# Fitting a minibinder to a hydrophobic surface of DpdK

The surface covered by this binder was a largely hydrophobic stretch of helices, strands and loops on DpdK, a phospholipase D-like domain-containing protein from Escherichia coli. The 84-residue minibinder laid helix 1 across it, with helix 2 beside an aromatic patch and helix 5 against a proline-containing loop.

Target sequence: MFGQQSLSVQFSGLILYPELIWLISPWMSDFDVIDNRGGQWSFLDPSWGARMISFQELLATAVNNGCPLRIVTRKDTHSVVFIERLLMRLSPDHDMQYLYHENLHAKGLL

Starting binder: SEAELKRRRDILTVGIAVVIVFRKARDGPKDFSEEDVDAFYSNLSPEIKEKFSKVDLKSLIERVKNGKDTIAEARLKVLKKLLN

Modelled complex:
């Protein structure tokens, strides 16, 4: 249930701002998005293993291939961990920025 | 619903993945081939394939490679088809 709500929130930023990846959500978590257990998606990123590929891994591949990423979220435990782990996946010259907004409301999530 | 969340996840996934395809086709290693484009398309769900054809994908790739569209413009065209 909670992962499904997080998934809905994370979608809105991408759809509204197609020139960038925008993620606007009061909290974030990682989740699997690509079934690569057969290796059928490995041409997108040869470093992907024969396993489920997470949202963070897909984002990192896109950003490392030059796609700008912008994140606006609340400073809660899940979002801080999400951003810290995502940053560890990014190249030194990545174009990723984030902002913690303390009053971000969940009304656009429903 | 579970079906709607899956649809949203698939659109999100394709919207991000197609940027990788466009950048690899324009700027990437020379071994990124038409076979890789065919494989990408074949892996898409039936729901995505109904809204977005392989001909559409290959046309957008050619436009990006020839400088007629930016990657952002091509991505927008993909998203417009997926959201209709």
């Amino acid at each position: 249930m909670f992962g499904q709500q997080s998934l809905s929130v994370q979608f809105s930023g991408l759809i509204l701002y197609p020139e960038l990846i925008w993620l606007i959500s009061p909290w974030m978590s990682d989740f699997d998005v690509i079934d690569n257990r057969g290796g059928q998606w490995s041409f997108l990123d040869p470093s992907w293993g024969a396993r489920m590929i997470s949202f963070q891994e897909l984002l990192a591949t896109a950003v490392n291939n030059g796609c700008p990423l912008r994140i606006v979220t609340r400073k809660d435990t899940h979002s801080v961990v999400f951003i810290e782990r995502l940053l560890m996946r990014l190249s030194p010259d990545h174009d990723m920025q984030y902002l913690y907004h303390e009053n971000l409301h969940a009304k656009g999530l429903l | 619903s579970e079906a709607e969340l899956k649809r949203r996840r698939d659109i999100l996934t394709v919207g991000i993945a197609v940027v990788i395809v466009f950048r690899k086709a324009r700027d990437g290693p020379k071994d990124f081939s038409e076979e890789d484009v065919d494989a990408f398309y074949s892996n898409l769900s039936p729901e995505i394939k109904e809204k977005f054809s392989k001909v559409d994908l290959k046309s957008l790739i050619e436009r990006v490679k020839n400088g007629k569209d930016t990657i952002a413009e091509a991505r927008l065209k993909v998203l417009k088809k997926l959201l209709n």

Every verdict on binding came from a prediction, and the structures too were computed rather than measured. Each step mutated the running best binder, initially the starting design, and was compared with it.

## Step 1: E2P, I20K, F32Y

Together, E2P, I20K and F32Y were predicted to be severely damaging, and the binder could not be placed reliably. Binder I20 had rested against target L44, T61 and A62, so lysine may have put a charge in a mostly nonpolar site. The helix 1 proline, or the hydroxyl added near target F43, could also have contributed.

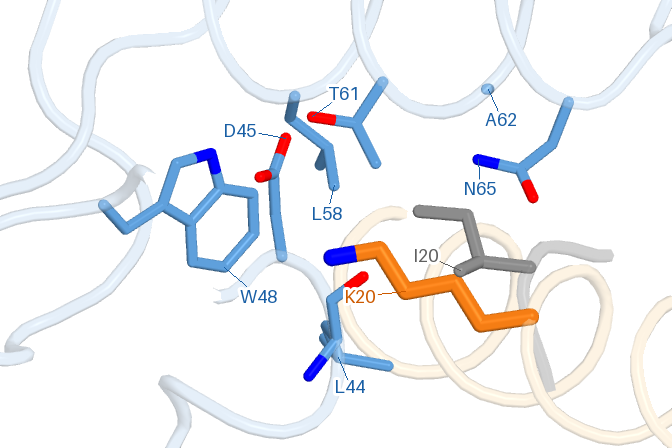
I20K overlaid on the earlier pose near target L44, T61 and A62, with the old side chain gray, the new one orange and target residues blue. Throughout, dashed lines are the polar contacts of just the one model drawn; the discussion ignores those that don't recur across predictions.

## Step 2: L5F, R75Y, L83F

The combination of L5F, R75Y and L83F came out far behind in the prediction, with no dependable binding mode. Binder R75 had hydrogen-bonded to the backbone of target P18 and L20, which tyrosine would struggle to reproduce. The leucines that met target Q4 and I15 also grew bulkier, so the cause remained open.

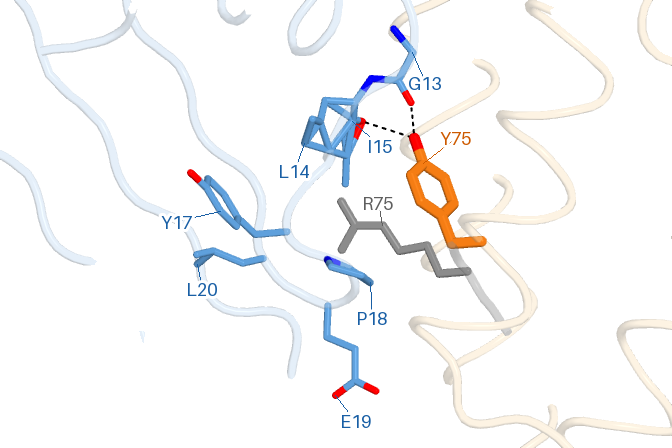
R75Y beside target P18, E19 and L20.

## Step 3: L5R, F40T, L76V

L5R, F40T and L76V were predicted to impair binding greatly, leaving the complex uncertain. Binder F40 had leaned on target W41 and F43, and binder L76 on target P18. Shrinking both plausibly removed hydrophobic contact, while arginine added a charge near target Q4.

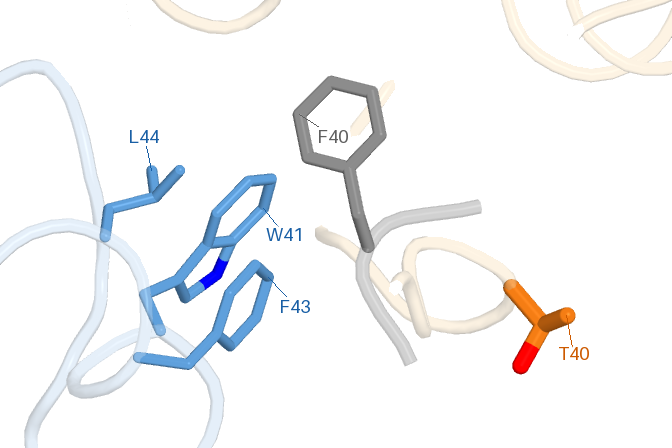
F40T overlaid on the earlier pose, with target W41, F43 and L44.

## Step 4: E2I, R8L, N43T

With E2I, R8L and N43T, the design came out behind in the prediction. Binder L8 still met target F11 but could not form arginine's hydrogen bond to target S8. Binder T43 traded a bond to the target Q40 backbone for one to W41, and binder I2 only grazed target Q4. The lost polar contacts may have outweighed the gains.

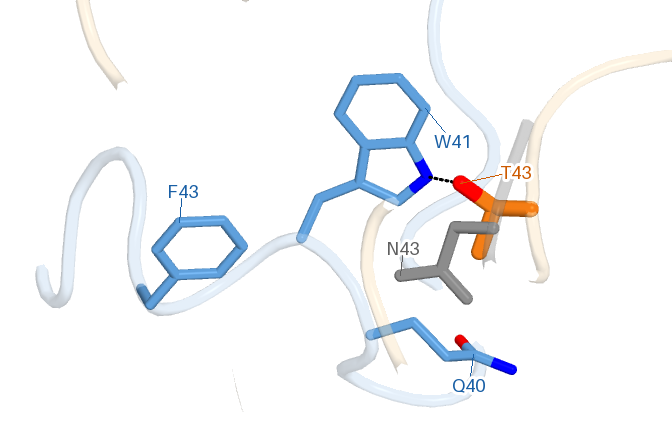
N43T with target Q40, W41 and F43.

## Step 5: R9I, K24Y, F40L

The set R9I, K24Y and F40L was predicted to be damaging. Binder R9 had stretched across target L7, F31 and V33, whereas isoleucine met F2 and F31. Binder position 24 switched from target L44 to a hydrogen bond with N65. Binder L40 retained both aromatic partners, though perhaps less snugly than a ring had.

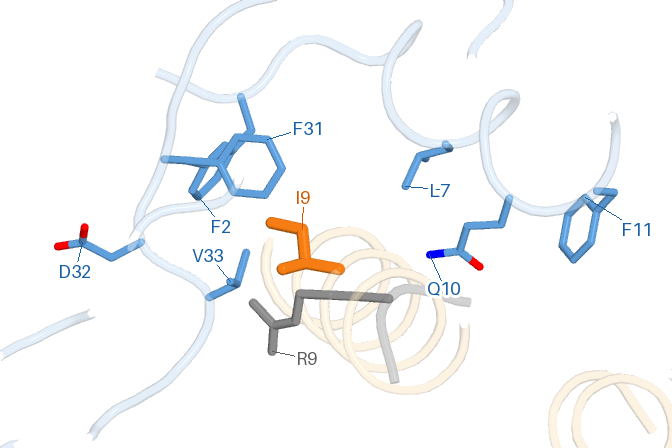
R9I among target F2, L7, F31 and V33.

## Step 6: L12M, R23E, D36N

Introducing L12M, R23E and D36N was predicted to impair binding. Binder M12 added contact with target F31, and binder N36 stayed against target F43. The clearest loss was binder R23's hydrogen bond to the target G66 backbone. Glutamate cannot replace arginine as a donor, making it a plausible culprit.

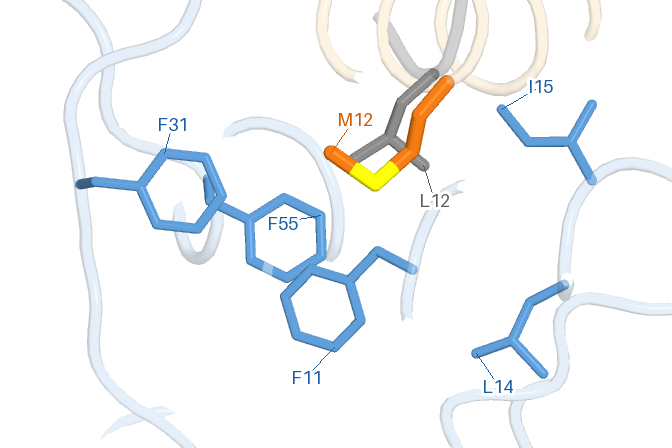
L12M near target F11, F31 and F55.

## Step 7: R23S, F40Y, L83I

A variant carrying R23S, F40Y and L83I fell far behind in the prediction and had no trustworthy placement. Serine probably could not reach target G66 as arginine had, and tyrosine added a polar group to the ring that had met target W41 and F43. Neither was separated from the change near target I15. The starting design remained the running best.

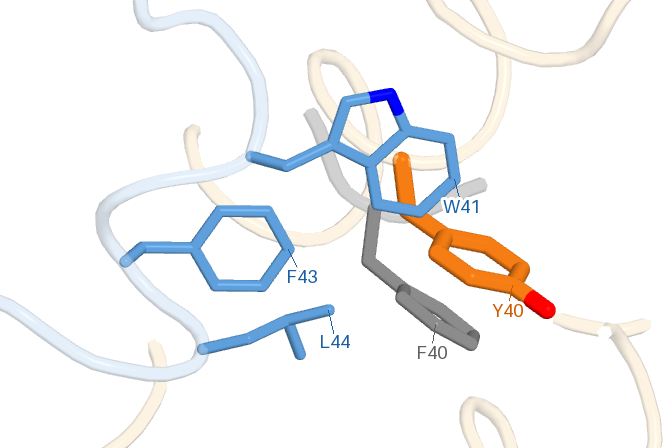
F40Y beside target W41, F43 and L44.

## Step 8: A17M, V19A, A39L

Together, A17M, V19A and A39L were predicted to be advantageous, and all were carried forward. Binder A17 had only brushed target L44 and L58, while the long, flexible methionine settled against I34, W41 and L44. Binder L39 reached target F43, which alanine had not engaged, and binder K24 gained a hydrogen bond to the target L44 backbone.

Filling spare hydrophobic space probably outweighed the reduced contact between binder position 19 and target C67, although no mutation could be credited individually.

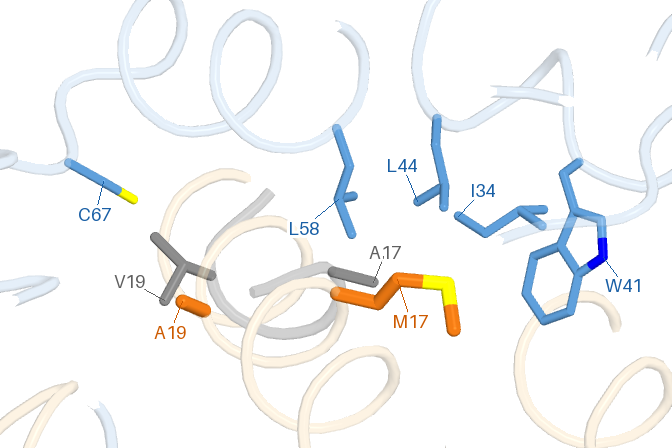
A17M and V19A with target I34, W41, L44, L58 and C67.

## Step 9: T13I

T13I was predicted to be tolerated, with no clear change, and was not kept. Binder T13 had touched target I34 and L58; isoleucine retained L58 but exchanged I34 for V33 and F55. Binder L12 and L79 also lost touch with target I15. The extra hydrophobicity apparently just redistributed contacts.

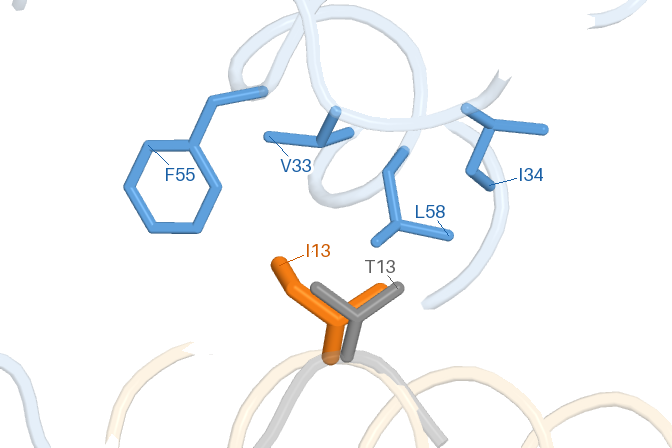
T13I among target V33, I34, F55 and L58.

## Step 10: K81V

K81V came out ahead in the prediction and joined the running best. Neither side chain at this helix 5 position made lasting contact with the target. Elsewhere, binder K24 gained contact with target N65, while binder L12 and L79 lost target I15. These shifts did not readily explain the improvement.

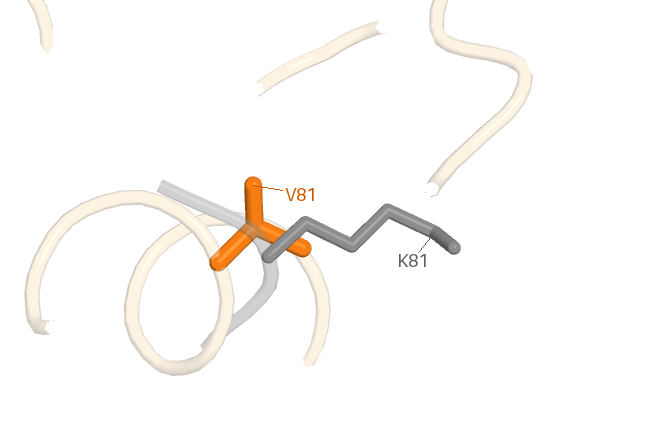
K81V, with no target residue near enough to be drawn.

## Step 11: M17L, N43L, L83Y

M17L, N43L and L83Y were jointly predicted to be damaging. Binder L43 stayed against target Q40 and W41 but lacked the amide that had bonded to the Q40 backbone. Binder L17 touched target L58 in place of L44, and binder Y83 found no stable partner. Binder R75 also lost its bond to target P18, so weaker polar anchoring may have contributed.

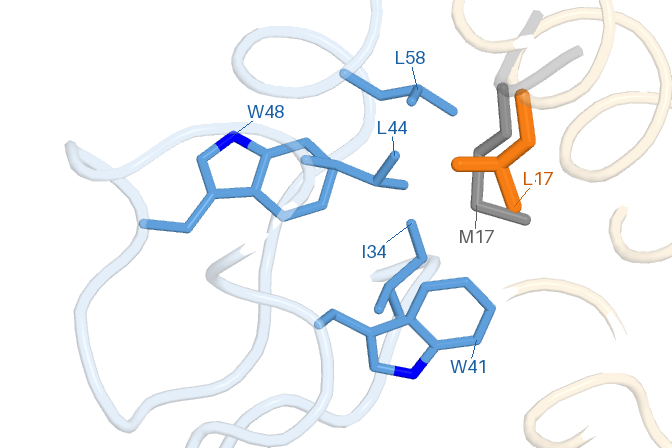
M17L near target I34, W41, L44 and L58.

## Step 12: R75A

On its own, R75A was predicted to impair binding. Binder R75 had hydrogen-bonded to the target P18 backbone, whereas alanine made no persistent contact. This isolated change suggested that the loop favored a long hydrogen-bond donor, consistent with the tyrosine variant in step 2.

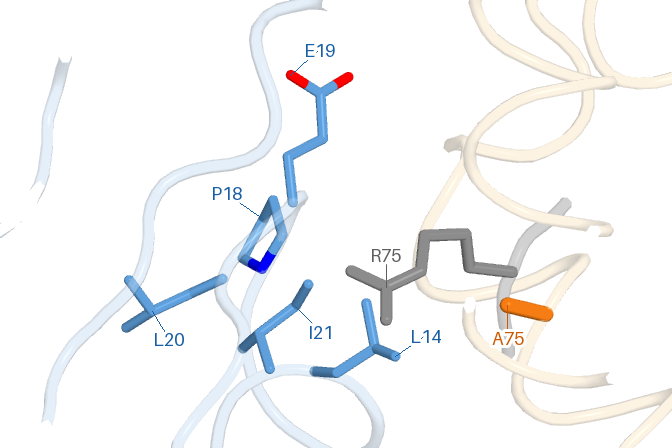
R75A beside target P18, E19 and L20.

## Step 13: K24Y, A72N, L83I

The prediction put K24Y, A72N and L83I behind the running best. Binder Y24 kept the bond to the target L44 backbone and added one to N65. Binder N72 still met target P18 and E19, and binder I83 reached target V9. The contacts did not explain the decline, a reminder that added interactions need not help.

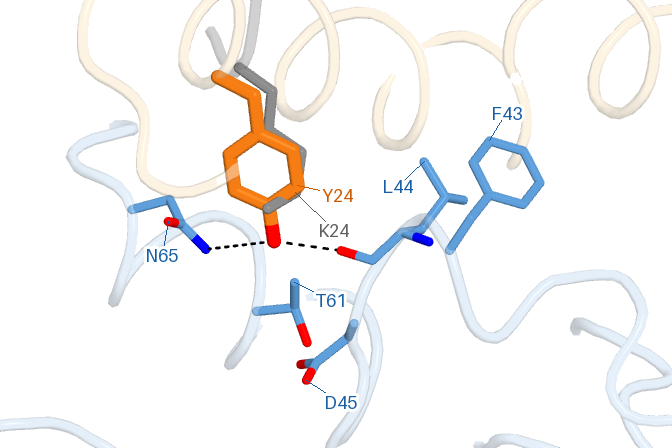
K24Y with target F43, L44 and N65.

## Step 14: F32M, F52L, L76E

Combining F32M, F52L and L76E was predicted to improve binding, and this variant became the running best. Binder M32 kept the contact with target F43, binder E76 stayed against target P18, and position 52 in binder helix 3 remained off the interface. Glutamate may have suited a partly exposed edge, or internal packing may have changed, but the largely unchanged contacts left the reason unresolved.

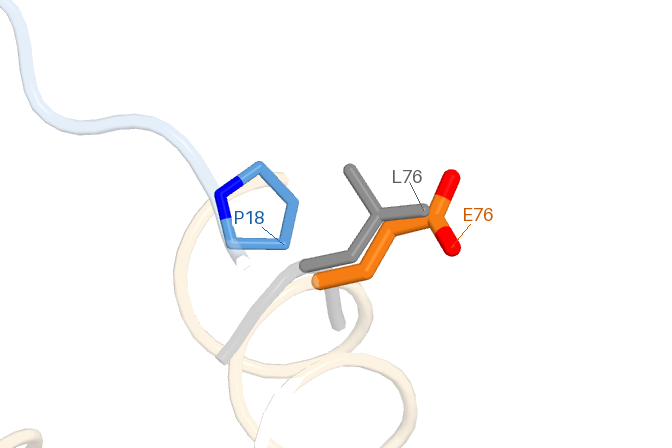
L76E beside target P18, with the earlier binder overlaid on the variant's pose.

## Step 15: M17F, I20P, K24A

M17F, I20P and K24A were predicted to be highly damaging, and no reliable complex emerged. Proline lacks the backbone hydrogen a helix needs and may have distorted binder helix 1 where it met target T61 and A62. Phenylalanine could also have crowded methionine's site, while alanine removed the lysine that had bonded to target L44.

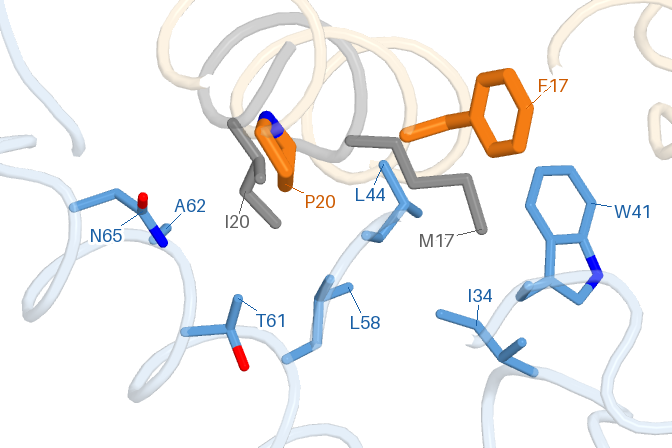
M17F and I20P overlaid on the earlier pose near target I34, W41, L44, T61 and A62.

## Step 16: L5M, I20R, A72G

With L5M, I20R and A72G, the design came out far behind in the prediction, and the binder shifted on the target. Binder R20 left target T61 and A62 and hydrogen-bonded to the F43 backbone. Binder M5 retained only target F11, and binder G72 lost target P18 and E19. As with lysine in step 1, a charge at binder position 20 may have been hard to accommodate, though neither was tested alone.

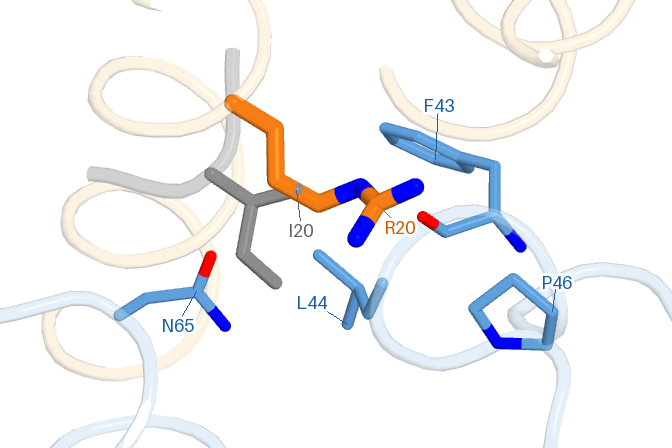
I20R near target F43, L44, P46 and N65, with the earlier binder overlaid on the variant's pose.

## What this target wants from a binder

The overall best came from step 14 and was far ahead of the start in the prediction. It carried A17M, V19A, F32M, A39L, F52L, L76E and K81V.

Final binder: SEAELKRRRDILTVGIMVAIVFRKARDGPKDMSEEDVDLFYSNLSPEIKEKLSKVDLKSLIERVKNGKDTIAEAREKVLKVLLN

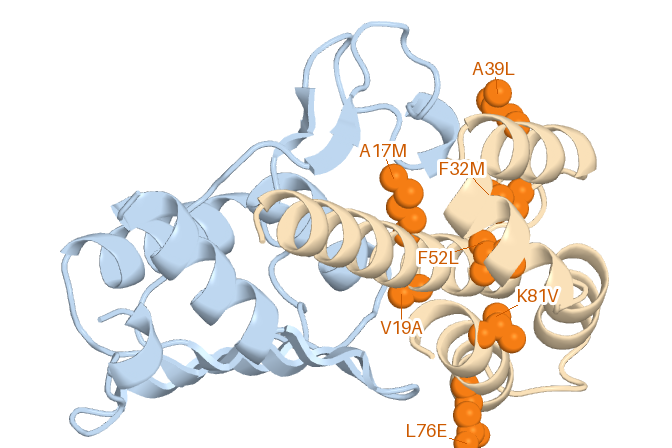
The final complex, with the target pale blue, the binder pale orange and side chains that differ from the start as orange spheres.

The predictions favored a hydrophobic face on binder helix 1: L5 and L12 around target F11, I16 against target I21 and L58, M17 against target I34, W41 and L44, and I20 against target T61 and A62. Nonpolar side chains at binder positions 32, 39 and 40 surrounded target F43, with F40 also meeting target W41.

Around that core, they favored hydrogen-bond donors able to reach the target backbone. In the final model, binder R23, K24, N43 and R75 bonded to target G66, L44, Q40 and Y17, respectively. Of these, only R75 was tested alone. Valine at binder position 81 was also favored, despite lying outside the interface.

The predictions argued against removing those donors, placing a positive charge or proline at binder position 20, or replacing binder F40 with a smaller or more polar residue, although most of that evidence came from combined mutations.